The surface covered by this binder combined short stretches of beta strand with the loops beside them, presenting aromatic rings among positively charged side chains. It belonged to a head-tail adaptor protein, and the binder was a 78-residue minibinder with three helices.

Target sequence: MNTRKMTERITFFSKTGKQNEDGETIEPISTDVYSCWAEVSGMTVRDFKTLSGLETGKDTKVFVIRYHPKPPFDNSMYIRFRGTDYKITEIHVDHADKEYISVKAITI

Starting binder sequence: MKKLSRRELEREFRKYFRRLRYYARRDDMERAWAVIYNFEQLLGESVPPEVFFMYLDRLKREYNRRKRAYERREAARQ

Predicted starting complex, target first:
Amino acid sequence: MNTRKMTERITFFSKTGKQNEDGETIEPISTDVYSCWAEVSGMTVRDFKTLSGLETGKDTKVFVIRYHPKPPFDNSMYIRFRGTDYKITEIHVDHADKEYISVKAITI
Amino acid sequence: MKKLSRRELEREFRKYFRRLRYYARRDDMERAWAVIYNFEQLLGESVPPEVFFMYLDRLKREYNRRKRAYERREAARQ
């Protein structure tokens, strides 16, 4: 193992829901898919003193996990980390070295 | 989630290691990988991550050795 410290626990989950005849989601259900140890980086210090009218509070994080040859997760899913949900925006798999997967996600 | 001593984790590891080798000997590489997946999901929080990765890496090393041998046999059948 290299110098990365994977000491945080994360859970990949999906959201599904029943739809009525009009296509409306009646009751979305979160289903846990995969849990693993991760290194979490890219935490942005939010500036809550920005001028009136600016929306802040969205953070982008990069979750680095150990390589998986057939990941049970994909770009349609979410990550729960320390009680906060993140929408996955990008998954990068290092197929050359087969050591890590990097998952970029943003708060929702 | 049940915490385990290192001795208890070693015993569990040996069961998973035997099971991995069992499937690999039968060229069932999909189930061989599933052994590692189940080890992570069932035992991943049983010990500190540094200790856990020591055992996970041992399972992955054996899997990779068996997978390479399997791939060589598959290539030879062509």
């Amino acid at each position: 193992m290299n110098t990365r410290k994977m000491t945080e626990r994360i859970t990949f989950f999906s959201k599904t829901g029943k739809q009525n005849e009009d296509g409306e989601t009646i009751e979305p259900i979160s289903t846990d898919v995969y849990s693993c140890w991760a290194e979490v980086s890219g935490m942005t210090v939010r500036d809550f003193k920005t001028l009136s009218g600016l929306e802040t509070g969205k953070d982008t994080k990069v979750f680095v996990i150990r390589y998986h040859p057939k990941p049970p997760f994909d770009n349609s899913m979410y990550i729960r980390f320390r009680g906060t949900d993140y929408k996955i925006t990008e998954i990068h798999v290092d197929h050359a070295d087969k050591e890590y997967i990097s998952v970029k996600a943003i708060t929702i | 989630m049940k915490k385990l001593s290192r001795r208890e984790l070693e015993r569990e590891f040996r069961k998973y290691f035997r099971r991995l080798r069992y499937y690999a000997r039968r060229d069932d590489m999909e189930r061989a990988w599933a052994v590692i997946y189940n080890f992570e999901q069932l035992l991943g929080e049983s010990v500190p991550p540094e200790v856990f990765f020591m055992y996970l890496d041992r399972l992955k090393r054996e899997y990779n050795r068996r997978k390479r041998a399997y791939e060589r046999r598959e290539a030879a059948r062509q």

The binder's second helix lay along target Y34, S35 and the loop from H68 to K70. The binder loop that followed reached target R9 and W37, and the third helix covered target M6, T7, W37, R66 and Y67. Every structure and every effect on binding described here was predicted by computer, and none was measured.

## Design 1: Positions 33, 49 and 60

The predicted effect of W33->L + P49->F + K60->V was strongly negative. In the starting design, binder W33 rested against target H68 and P69, binder P49 against target T7 and W37, and binder K60 hydrogen-bonded to the backbone of target Y67. The variant could not be placed reliably on the target, and any of the three changes might have been responsible.

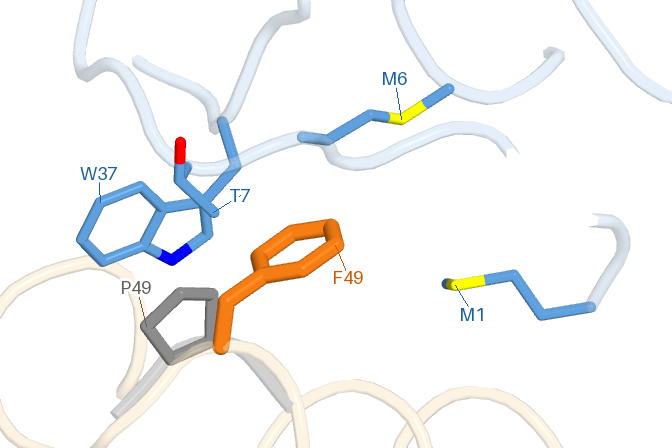
P49->F overlaid on the earlier pose near target M1, M6, T7 and W37, with the old side chain gray, the new one orange and target residues blue. Each close-up shows one of several predicted models, with close polar atoms joined by dashes; the text goes by what most predictions agree on, which may be fewer bonds.

## Design 2: Position 33

On its own, W33->F was predicted to be deleterious. Phenylalanine kept an aromatic ring on the second helix but offered less surface to target H68 and P69. That may have mattered in this sequence, although the variant's binding position was too uncertain to tell.

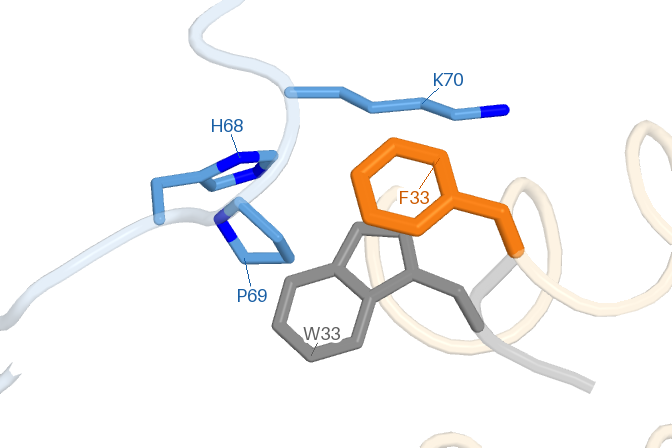
W33->F beside target H68, P69 and K70.

## Design 3: Positions 45 and 57

E45->Q + D57->S had a large negative predicted effect. Binder E45, in the loop, had formed a salt bridge with target R9, and binder D57, on the third helix, another with target R66. Neutral side chains cannot supply that charge pairing, which may explain why no convincing complex emerged.

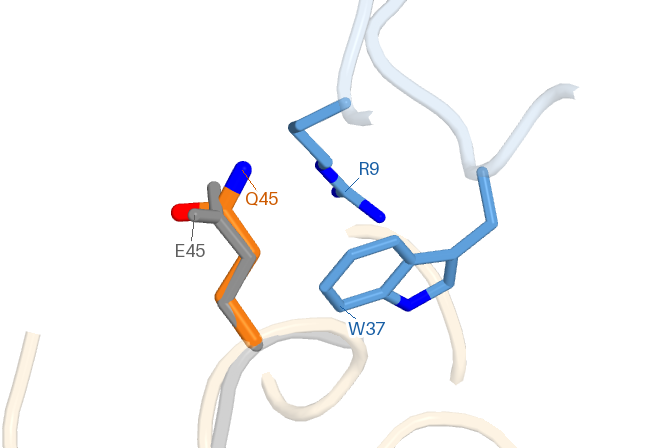
E45->Q overlaid on the earlier pose, with target R9 and W37.

## Design 4: Positions 30 and 57

The charge reversals E30->R + D57->K were predicted to be highly deleterious. The binder's two acids had paired with target K70 and R66, respectively. Repulsion between positive side chains was a plausible cause, though there was no dependable structure to show it.

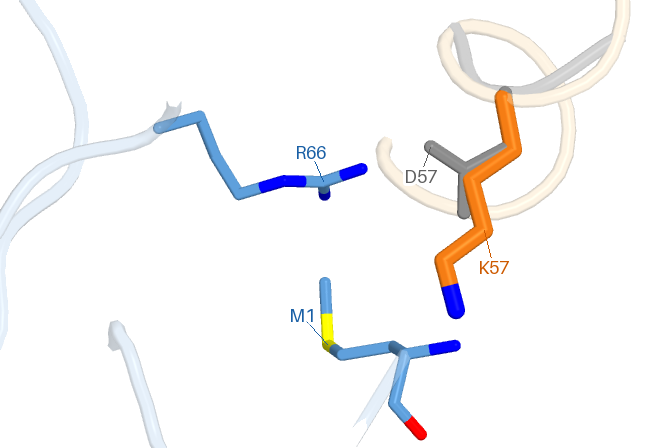
D57->K overlaid on the earlier pose, with target M1 and R66.

## Design 5: Position 56

For L56->M, the predicted effect was strongly negative. Binder L56, on the third helix, had made no consistent contact with the target, and the variant had no clear binding position. The contacts did not explain this result.

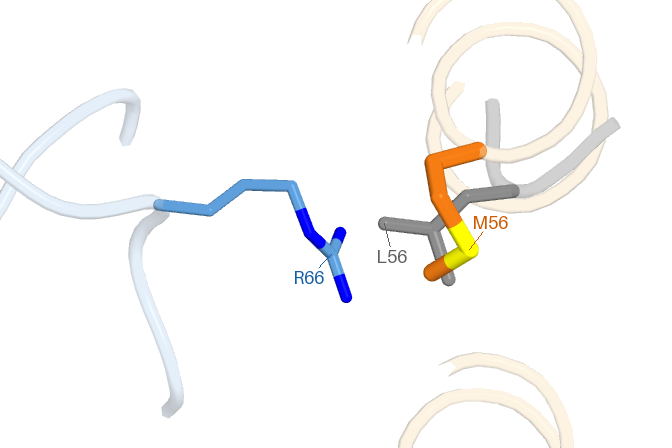
L56->M near target R66.

## Design 6: Position 57

D57->N was predicted to be strongly deleterious, and the complex became uncertain. Asparagine is nearly the same size and shape as aspartate but has no charge. This single change therefore suggested that the salt bridge to target R66 mattered, and that a merely polar side chain was a poor substitute.

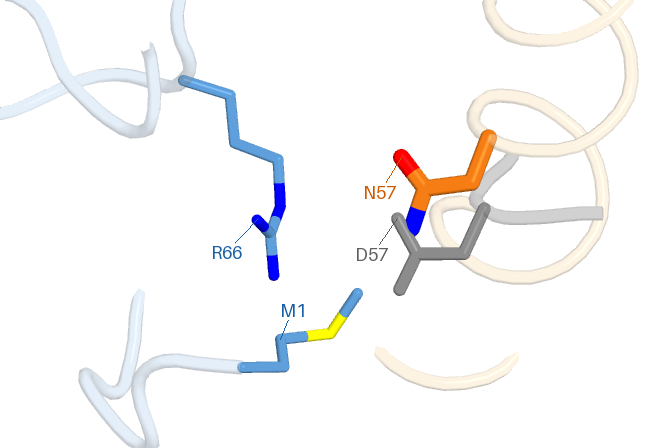
D57->N beside target M1 and R66.

## Design 7: Position 41

Q41->S had a negative predicted effect. From the second helix, binder Q41 had lain against target Y34 and hydrogen-bonded to the backbone of target S35. Serine was probably too short to do both jobs, although its contacts could not be established.

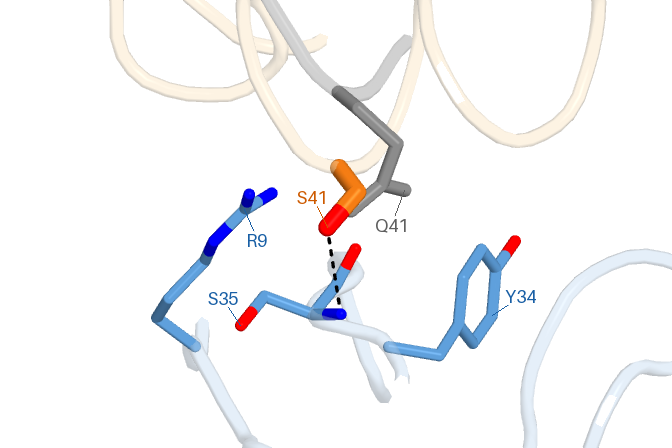
Q41->S with target R9, Y34 and S35.

## Design 8: Positions 47, 52 and 60

Together, V47->L + F52->M + K60->M were predicted to be highly deleterious. Binder V47 had only grazed target W37, while binder F52 sat against it and binder K60 bonded to the backbone of target Y67. The methionines removed an aromatic ring and a hydrogen bond donor, but with no trustworthy complex and three simultaneous changes, the cause stayed open.

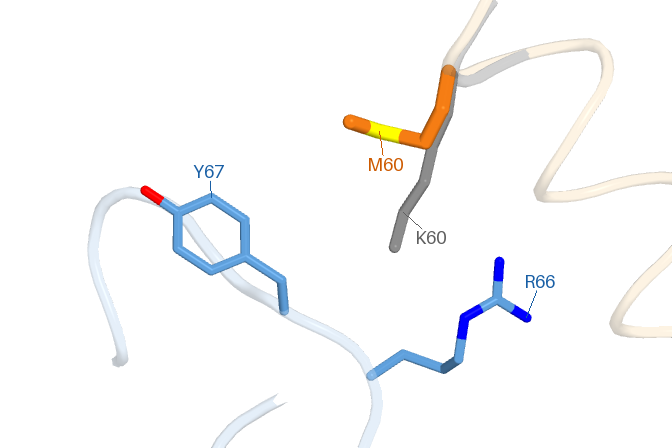
K60->M overlaid on the earlier pose, with target R66 and Y67.

## Design 9: Positions 41, 45 and 49

The prediction for Q41->M + E45->D + P49->I was strongly negative, with no settled placement on the target. Methionine lacked the amide that binder Q41 had offered near target S35, aspartate had less reach toward target R9, and isoleucine added bulk where proline had met target T7 and W37. Each was a possible cost.

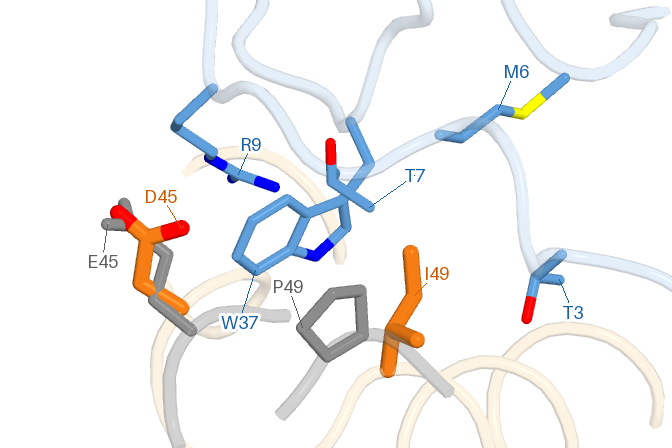
P49->I + E45->D with target T3, M6, T7, R9 and W37.

## Design 10: Positions 44 and 53

G44->P + F53->M also had a large negative predicted effect. The backbone of binder G44 had hydrogen-bonded to target W37, and binder F53 had nestled among target M6, W37 and R66. Proline restricts the backbone and may have distorted the loop, but the complex was uncertain and the loss of the phenyl ring could also have contributed.

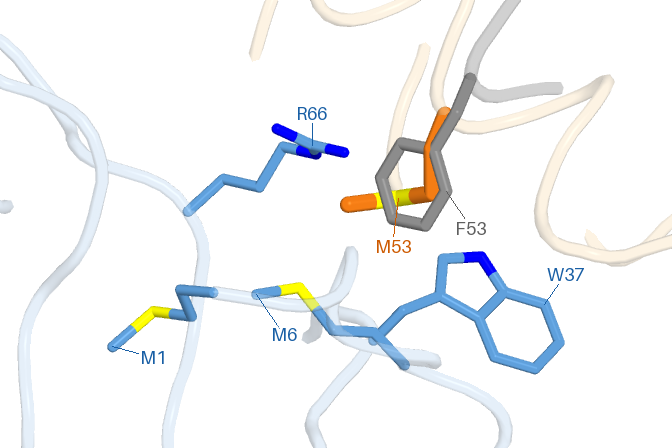
F53->M among target M1, M6, W37 and R66.

## Design 11: Position 53

F53->N was predicted to be beneficial. Where phenylalanine had simply pressed against target M6, W37 and R66, asparagine hydrogen-bonded to the M6 backbone and to R66, while still lying against that arginine. Elsewhere, binder W33 gained a hydrogen bond to target H68, and binder L56 came into contact with target R66.

A site occupied by a hydrophobic residue can still contain polar groups in need of partners, and asparagine apparently satisfied them here. This design replaced the starting sequence as the current lead.

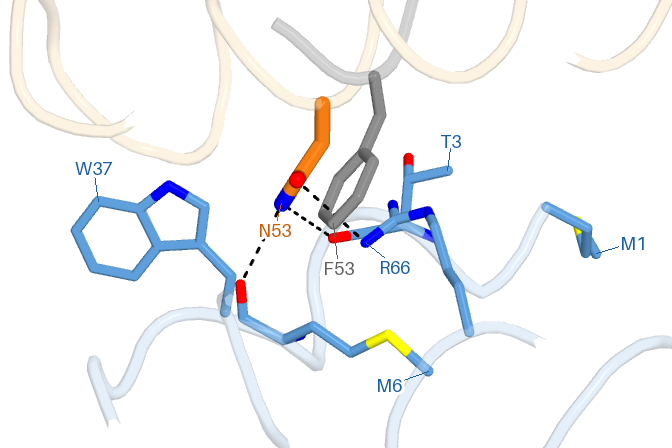
F53->N among target M1, T3, M6, W37 and R66.

## Design 12: Position 53

The predicted effect of N53->S was strongly negative relative to the current lead, and the binder's placement became unclear. Serine can form hydrogen bonds too, but its short side chain probably could not span the target's M6 backbone and R66 as asparagine's amide had.

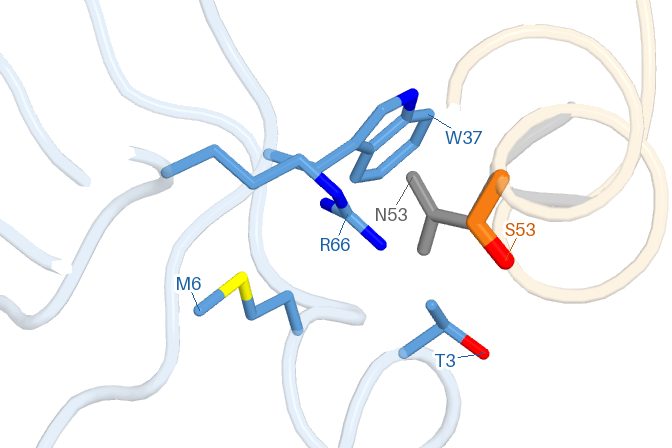
N53->S overlaid on the earlier pose, with target T3, M6, W37 and R66.

## Design 13: Positions 33 and 56

W33->F + L56->M had a positive predicted effect. Binder F33 stayed against target H68 and P69, giving up the hydrogen bond to H68, and binder M56 took over leucine's contact with target R66. Binder N53 lost its close packing with that arginine.

These contacts offered no obvious reason for the gain. Each change had been predicted to be deleterious alone in the starting design, so their effect seemed to depend on N53, on each other, or both. The pair joined N53 in the current lead.

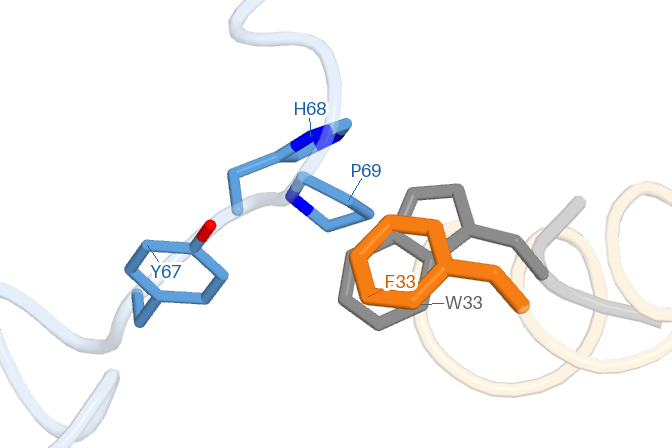
W33->F beside target Y67, H68 and P69.

## Design 14: Position 47

V47->Q was predicted to be highly deleterious and left no reliable complex. The binder's loop valine had only brushed target W37, so lost contact explained little. A longer, polar side chain might have unsettled the loop itself.

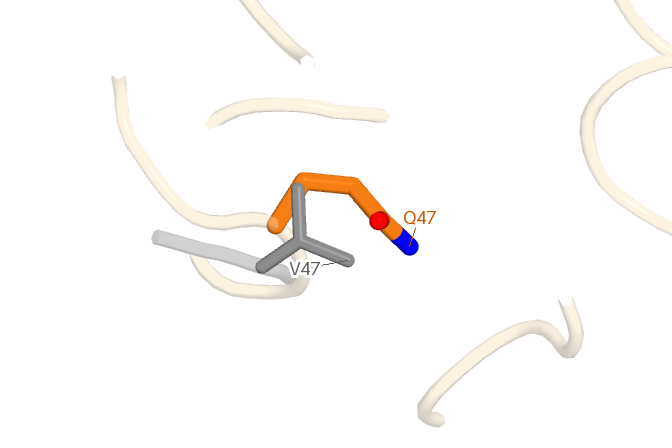
V47->Q, with no target residue close enough to be drawn.

## Design 15: Position 38

With N38->E, the predicted effect was strongly negative. This position on the binder's second helix had no persistent contact with the target, and the variant could not be positioned with confidence. Nothing in the contacts accounted for the drop.

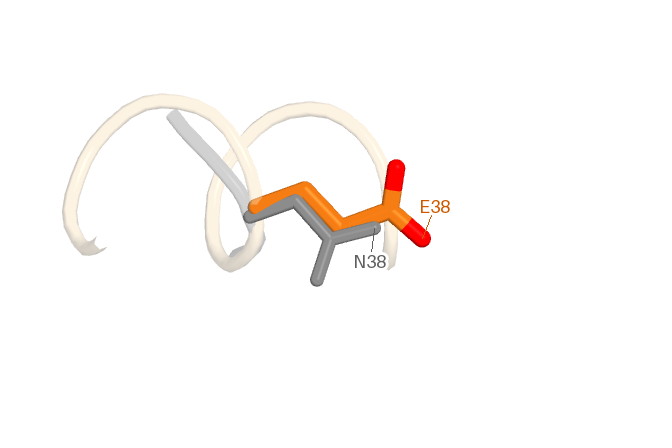
N38->E overlaid on the earlier pose, with no target residue near enough to show.

## Design 16: Positions 37 and 52

Y37->T + F52->Y was predicted to be strongly deleterious. Binder Y37 had leaned on target Y34, and binder F52 on target W37. Threonine removed one ring, while tyrosine added a hydroxyl to the other. Either could have disturbed the aromatic packing, but the new arrangement was too uncertain to judge.

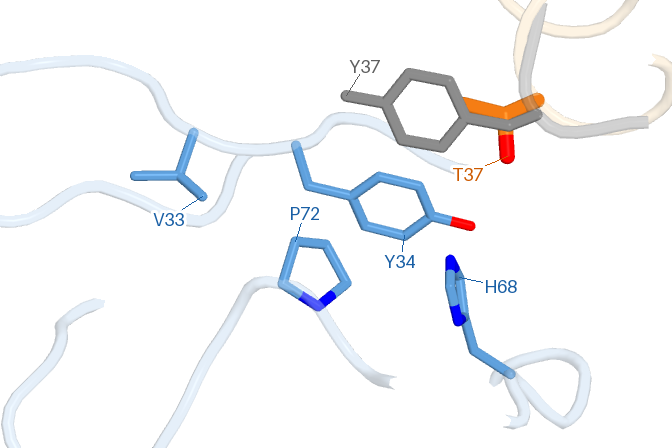
Y37->T overlaid on the earlier pose, with target V33, Y34, H68 and P72.

## Design 17: Position 76

A76->R had a large negative predicted effect. The alanine sat near the end of the binder's third helix, without a stable target contact. The variant yielded no credible complex, and the interface gave no clue why.

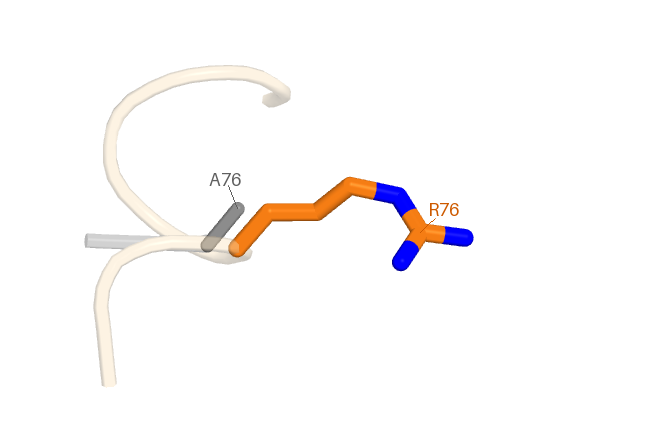
A76->R overlaid on the earlier pose, with no target residue within drawing range.

## Design 18: Positions 9, 60 and 64

L9->F + K60->Y + N64->D was predicted to be strongly beneficial. Like the lysine before it, binder Y60 hydrogen-bonded to the backbone of target Y67, and it also lay against target R66. Binder position 9, on the first helix, had no consistent target contact before or after, and binder D64 lost asparagine's faint contact with target E99.

An aromatic ring is generally a more comfortable neighbor for arginine than another positive charge, making Y60 a tempting explanation. No change was tested alone, however, so the gain belonged to the set. All three were carried into the current lead.

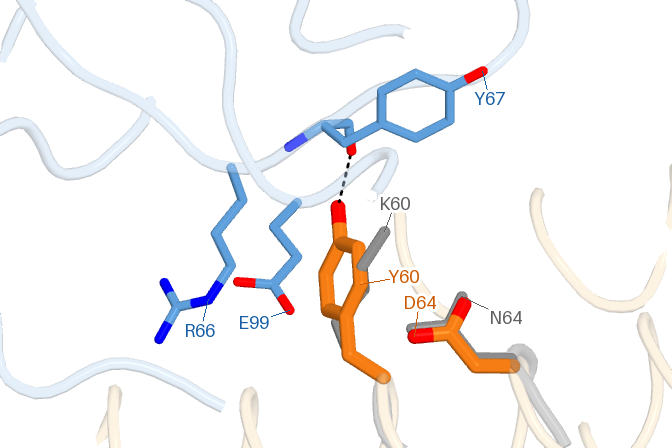
K60->Y + N64->D with target R66, Y67 and E99.

## Design 19: Position 60

The predicted effect of Y60->W was strongly negative. Tryptophan kept contact with target R66 and reached target P69, but lost the hydrogen bond to the target's Y67 backbone. Elsewhere, binder Y37 gained a hydrogen bond to the backbone of target V33, while binder E30 lost its salt bridge with target K70. The larger ring may have shifted the binder, costing more than the new contacts returned. The current lead kept its tyrosine.

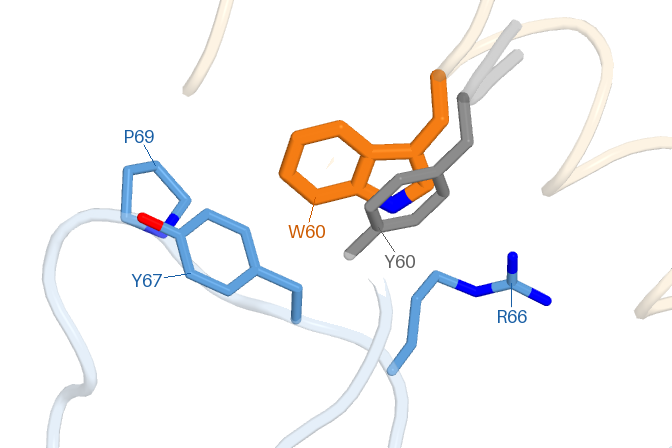
Y60->W beside target R66, Y67 and P69.

## What the predictions favored

Design 18 was the best overall, with a large predicted improvement over the start. It carried L9->F + W33->F + F53->N + L56->M + K60->Y + N64->D.

Final binder sequence: MKKLSRREFEREFRKYFRRLRYYARRDDMERAFAVIYNFEQLLGESVPPEVFNMYMDRLYREYDRRKRAYERREAARQ

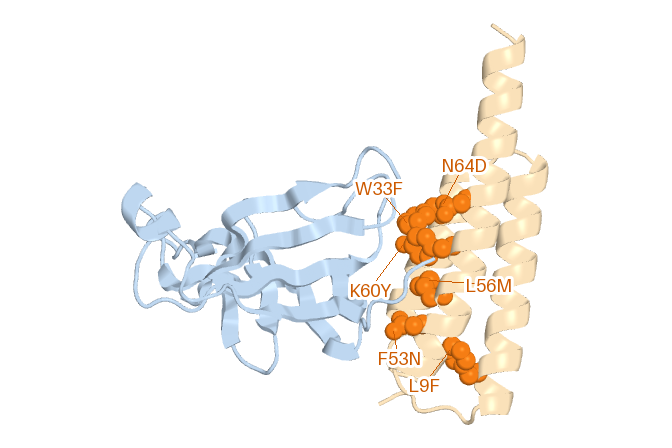
The whole final complex, with the target pale blue, the binder pale orange and the side chains that differ from the start as orange spheres.

The predictions favored a binder that surrounded target R66 with complementary chemistry: a negative charge at binder D57, an amide at N53 that also reached the target's M6 backbone, and packing from binder M56 and Y60. Tyrosine at position 60 combined that packing with a hydrogen bond to the target's Y67 backbone.

Acids met the target's other positive charges, with binder E30 pairing with target K70, and binder E45 and the unchanged E40 both pairing with target R9 in the final complex. Rings covered rings: binder F33 on target H68 and P69, binder Y37 on target Y34, and binder P49 and F52 on target W37. A long amide at binder Q41 and a glycine at position 44 supplied hydrogen bonds to target S35 and W37. Several of these positions were changed only in groups, so their individual importance remained uncertain.

The predictions argued against neutralizing or reversing the interface acids, shortening binder Q41 or N53 to serine, enlarging Y60 to tryptophan, or altering the binder loop around G44 and V47. They favored acids facing the target's basic residues, rings against its aromatic ones, and polar side chains long enough to reach its exposed backbone.